Editing an antibody against Staphylococcus aureus tryptophan synthase

The target, tryptophan synthase from Staphylococcus aureus (possibly one domain of it): MTKLFIPYIMGNKDLIENATLLSENGADIIEIGVPFSDPVADGPVIMEAGQQAIKQGITIDYIFEQLEKHGNQIKCQYVLMTYYNIICHYGEQAFFEKCRDTGVYGLIIPDLPFELSQRLKQQFSHYGVKIISLVAMTTDDNV

The starting antibody Fv: VH: QVQLVESGGGLVKPGGSLRLSCAASGFTSPILFMTWIRQAPGQGLEWVSYIDLFIEEIYYADSVKGRFTISRDNAKNSLFLQMNSLRVEDTAVYYCARINPRNNMDVWGQGTTVTVSS VL: DIQMTQSPSSLSASVGDRVTITCRASQSIGDVLNWYQQKPGKAPKLLIYAASKLQSGVPSRFSGSGSGTDFTLTISSLQPEDFATYYCQQSFDISAYTFGQGTRLEIK

The site mixes strand residues such as Q77, loop residues such as L4, Y105 and K130, and helical residues such as R100, D101 and H126. The heavy chain (HC) covers the strand and loops, while the light chain (LC) meets the helices. Antibody residues carry HC or LC, unlabelled residues are the target's, and numbering is sequential along each chain.

All structures and binding effects here are model predictions, not experimental findings. Each mutant is built on and compared with the current lead, initially the starting design.

1. Q: Are HC Y50->K and LC D31->W harmful or helpful together? A: Very harmful, the model predicts. In the lead, HC Y50 hydrogen-bonds to K130 and LC D31 forms a salt bridge with R100. The mutant has no reliable placement on the target. Lysine may repel K130, and tryptophan cannot balance the charge of R100, but either edit could be responsible.

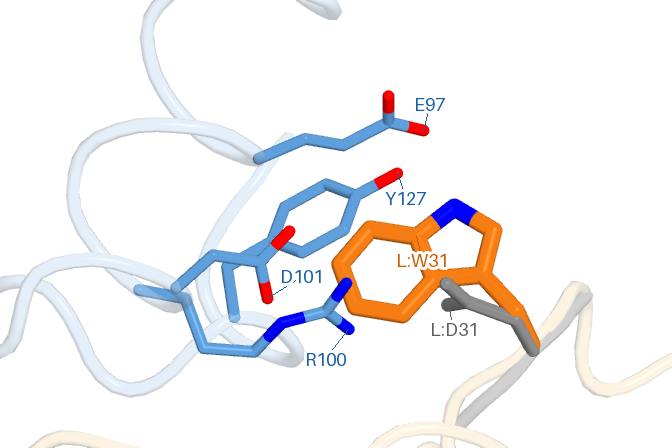
LC D31->W overlaid on the earlier pose near E97, R100, D101 and Y127, with the old side chain gray, the new one orange and target residues blue. Throughout, dashed lines are the polar contacts of just the one model drawn; the text follows the consensus of the predictions, so the two can differ.

2. Q: LC A50->R: keep or toss, binding-wise? A: Toss; predicted binding worsens. The alanine only grazes R100, and with arginine the docking becomes uncertain. A long, positive side chain beside the target's own arginine plausibly brings crowding and repulsion.

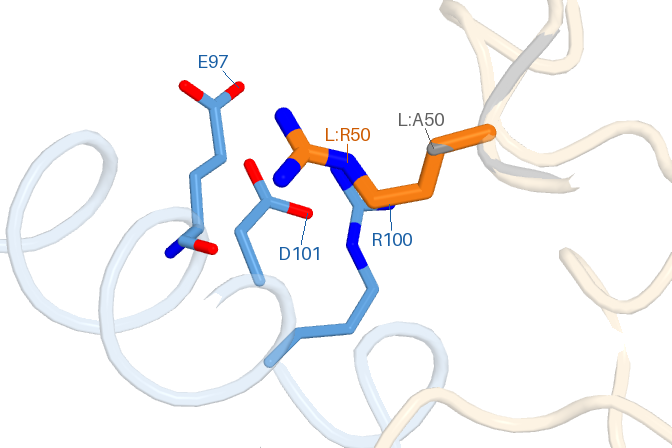
LC A50->R overlaid on the earlier pose, with E97, R100 and D101.

3. Q: Does HC D52->L weaken the interaction with the target? A: Yes, it sharply weakens the modelled interaction. The aspartate forms a salt bridge with K130, and the mutant finds no convincing pose. Leucine is similar in size but greasy, which probably suits this polar spot badly.

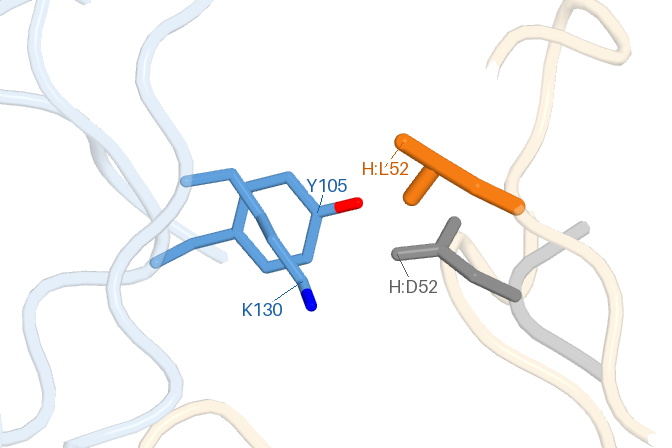
HC D52->L with Y105 and K130.

4. Q: Is pairing HC L32->K with HC R102->Y harmful or helpful? A: Neither, by prediction, so the lead stays. The lysine lies against Q77 and Y105 as leucine did, presumably using its hydrocarbon stem. Like the arginine, the tyrosine rests on R100 and hydrogen-bonds to D101. New packing by HC D52 and HC F54 may offset lost CDR-H1 contacts with D28, K75 and C76.

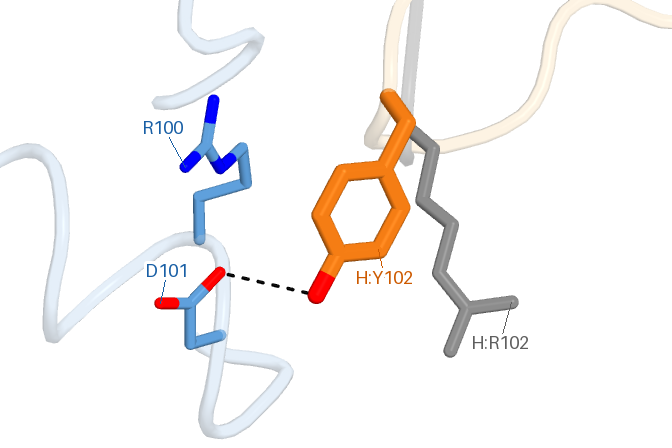
HC R102->Y with R100 and D101, the old binder overlaid on the new pose.

5. Q: HC T28->I with HC N103->L: keep or toss? A: Toss; computed binding gets much worse. HC T28 hydrogen-bonds to the backbone of K75, and HC N103 to that of H126. Neither new side chain can make such a bond, which may be why no dependable pose emerges, though the two effects cannot be separated.

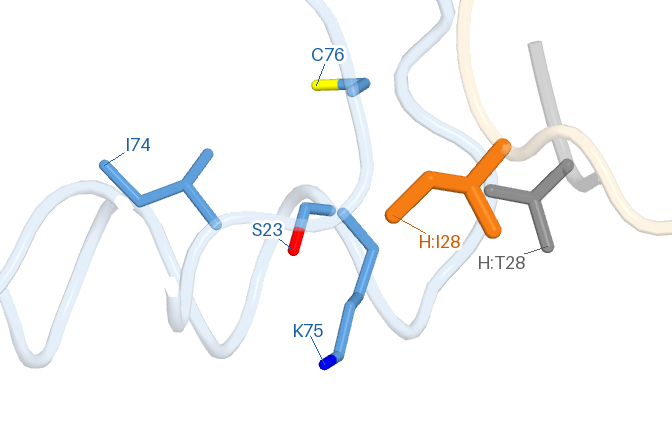
HC T28->I overlaid on the earlier pose, with S23, K75 and C76.

6. Q: Do HC L32->R and HC I55->F weaken the interaction? A: Yes, the predicted interaction weakens. The leucine sits against Q77 and Y105, the isoleucine against K130, and the mutant cannot be placed with confidence. Extra bulk at either spot is a possible cause. Positive charge alone is less likely, since lysine was tolerated at HC 32.

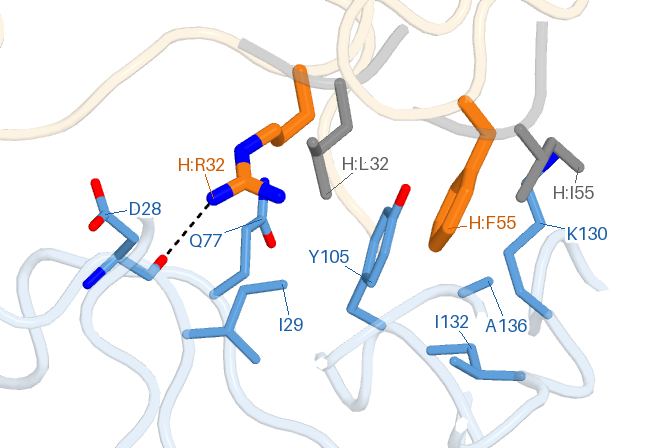
HC L32->R and HC I55->F with Q77, Y105, K130 and their neighbors.

7. Q: Is HC Y50->L harmful or helpful? A: Neither, according to the model, and the lead is unchanged. The hydrogen bond to K130 goes, and leucine makes no lasting target contact. HC E57 also loses its salt bridge with K130, and HC F33 leaves Y105. Apparently K130 does not need all its polar partners.

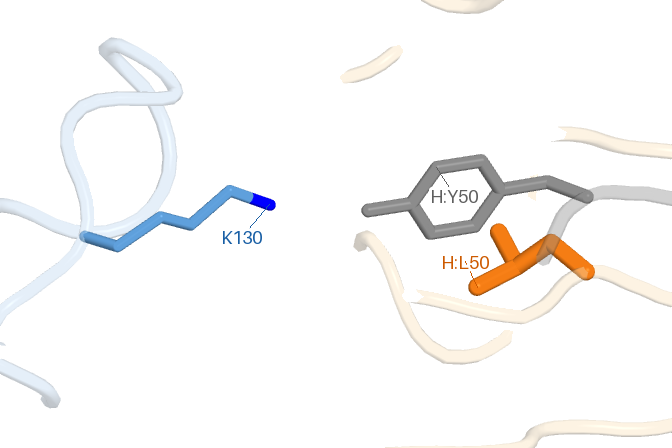
HC Y50->L with K130.

8. Q: HC S29->W with LC A50->Y: keep or toss? A: Toss; expected binding falls steeply. The serine nestles against D28 and C76, and the alanine just brushes R100. With large rings in both places, the pose becomes unreliable. Crowding is a reasonable guess, but it could arise at either position.

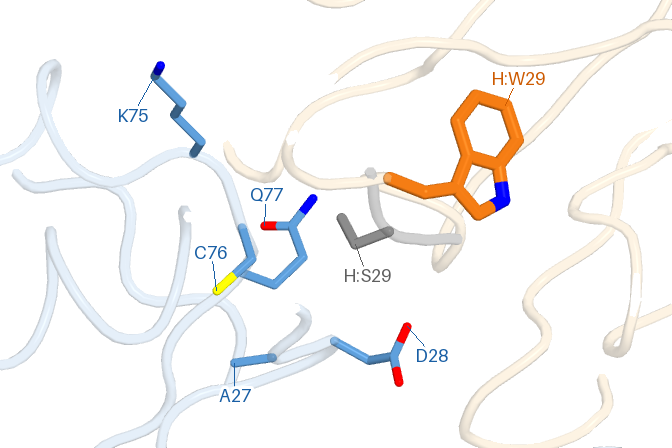
HC S29->W with D28, K75, C76 and their neighbors.

9. Q: Do HC S29->R and HC R102->K weaken the interaction? A: No, the modelled interaction tightens, and this mutant becomes the current lead. HC 29 keeps C76 and trades D28 for K75. HC 102 stays on R100 and gains G103, but drops its hydrogen bond to the D101 backbone. HC T28 loses its bond to K75, and HC P101 leaves Q77 and Y105. These contacts do not explain the gain, and neither edit can claim it alone.

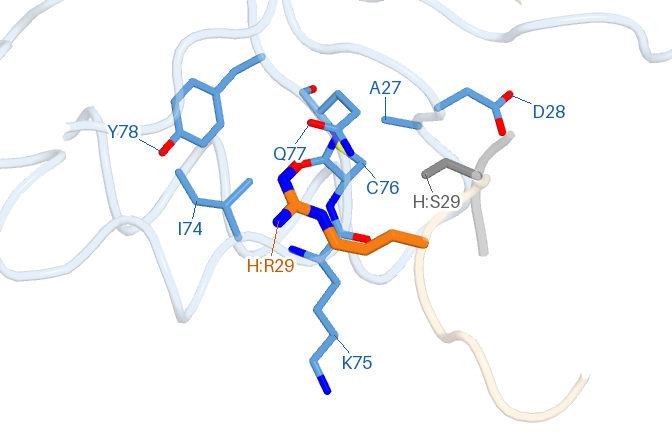
HC S29->R with D28, K75, C76 and their neighbors.

10. Q: Are HC T28->D and HC E57->P harmful or helpful? A: Very harmful, in the prediction. HC T28 now hardly reaches K75, while HC E57 forms a salt bridge with K130. The mutant has no trustworthy pose. That bridge was expendable in mutant 7, so proline may be distorting CDR-H2, or the new aspartate may be unwelcome.

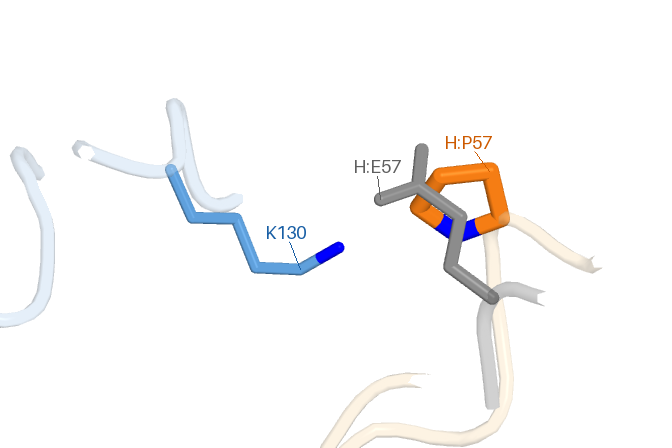
HC E57->P with K130.

11. Q: HC F54->L with LC V32->I: keep or toss? A: Toss; computed binding worsens. The phenylalanine covers a hydrophobic patch of L4, I6, I29 and Y105, and leucine no longer reaches I6. LC 32 touches H126 either way. Elsewhere, packing on K130, G103 and R100 is lost. Poorer filling of the patch is a plausible cause, though untested alone.

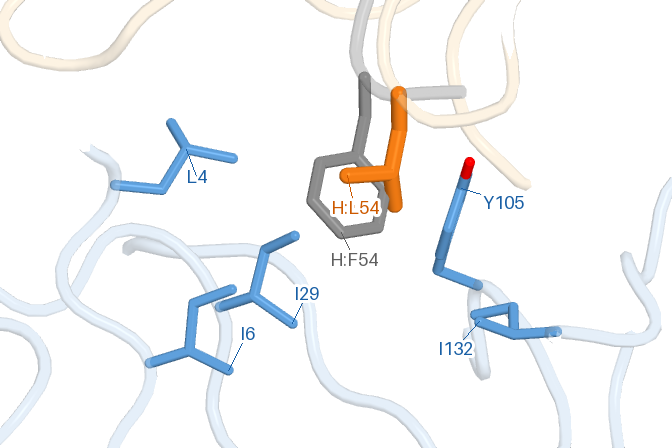
HC F54->L with L4, I6, I29, Y105 and I132.

12. Q: Does HC I55->V weaken the interaction? A: Yes, the predicted interaction is far weaker. Isoleucine leans on K130, and with valine the antibody has no well-defined pose. The missing carbon may help cover the lysine's stem, although that hardly explains so large a loss.

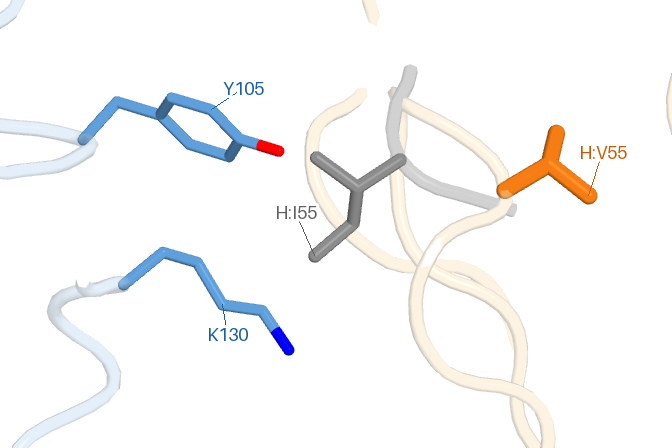
HC I55->V with Y105 and K130.

13. Q: Is HC R29->S with LC V32->F harmful or helpful? A: Very harmful, as modelled. The arginine lies against K75 and C76, whereas the restored serine holds no steady contact. Phenylalanine keeps H126 and adds Y127, but HC K102 comes away from R100. The ring might nudge the antibody out of position, though the reversion could also be to blame.

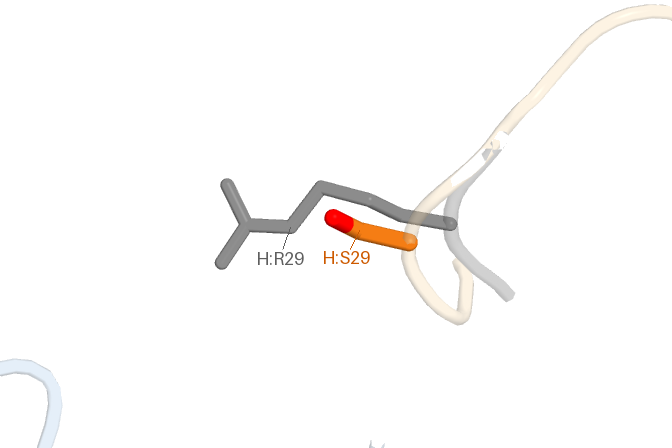
HC R29->S, the old binder overlaid on the new pose, with no target residue close enough to draw.

14. Q: HC D52->V with HC K102->Q: keep or toss? A: Toss; predicted binding drops heavily. In this lead, HC D52 both touches and hydrogen-bonds to Y105 while pairing with K130, and HC K102 lies on R100 and G103. No credible pose remains. The result echoes leucine at HC 52, suggesting a need for polarity there, but the glutamine may contribute.

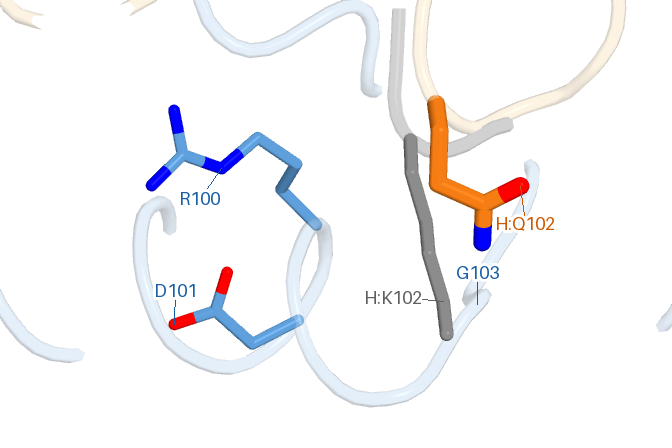
HC K102->Q with R100, D101 and G103.

15. Q: Does HC P30->V weaken the interaction? A: No, the computed interaction tightens, making this the current lead. Proline only skims D28 and Q77, while valine reaches the hydrophobic L4. HC R29 gains D28 and a hydrogen bond to the S23 backbone, and HC P101 returns to Y105, although HC D52 loses its salt bridge. Removing proline may let the loop settle more closely.

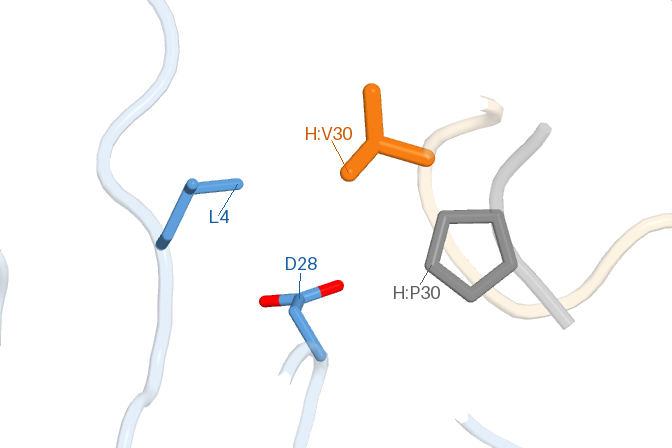
HC P30->V with L4 and D28.

16. Q: Is HC R29->A harmful or helpful? A: Very helpful, the model predicts, and it becomes the current lead. Arginine hydrogen-bonds to the backbones of S23 and A27 and spreads over G26 to D28 and C76. Alanine touches only C76. However, HC T28 regains its bond to K75, the HC V30 backbone hydrogen-bonds to D28 (which proline, lacking an NH, could not do as a donor), and HC D52 recovers its salt bridge. HC F33 leaves Y105, HC Y50 loses its bond to K130, and LC K53 its bridge to D101. With valine next door, a small side chain seems to let CDR-H1 seat better.

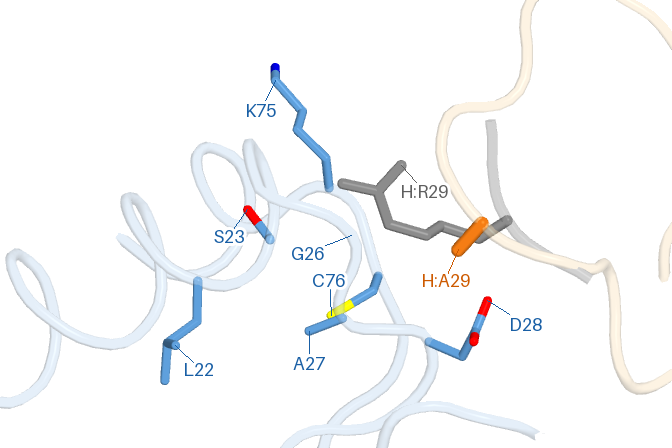
HC R29->A with S23, A27, D28, C76 and their neighbors.

The best design overall is mutant 16, which carries HC S29->A, HC P30->V and HC R102->K. It has a confidently modelled interface and is predicted to bind far better than the start.

Its sequence: VH: QVQLVESGGGLVKPGGSLRLSCAASGFTAVILFMTWIRQAPGQGLEWVSYIDLFIEEIYYADSVKGRFTISRDNAKNSLFLQMNSLRVEDTAVYYCARINPKNNMDVWGQGTTVTVSS VL: DIQMTQSPSSLSASVGDRVTITCRASQSIGDVLNWYQQKPGKAPKLLIYAASKLQSGVPSRFSGSGSGTDFTLTISSLQPEDFATYYCQQSFDISAYTFGQGTRLEIK

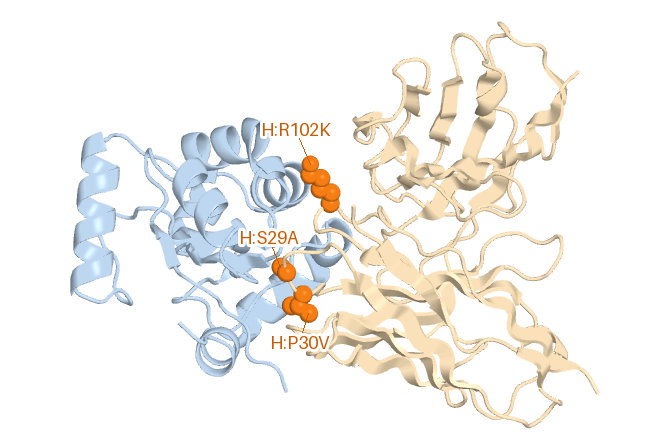
The final complex, with the target pale blue, the binder pale orange and side chains that differ from the start as orange spheres.

So what does this target want? Along L4, D28, K75 and C76, the predictions favor a compact CDR-H1, with alanine at HC 29, valine at HC 30 and hydrogen bonds involving the backbone. Around Y105 and K130, they favor aspartate at HC 52 and isoleucine at HC 55, while HC Y50 appears dispensable.

Evidence from paired edits is weaker, but supports an aromatic ring at HC 54 for the hydrophobic patch, polar side chains at HC 28 and HC 103, lysine at HC 102, and aspartate at LC 31 opposite R100.

The clearest things to avoid are a greasy residue at HC 52, shortening HC 55, and arginine at LC 50. Added bulk at LC 32 and proline at HC 57 are also suspect. Throughout, the predictions seem to reward how well a whole loop sits more than how much any single side chain touches.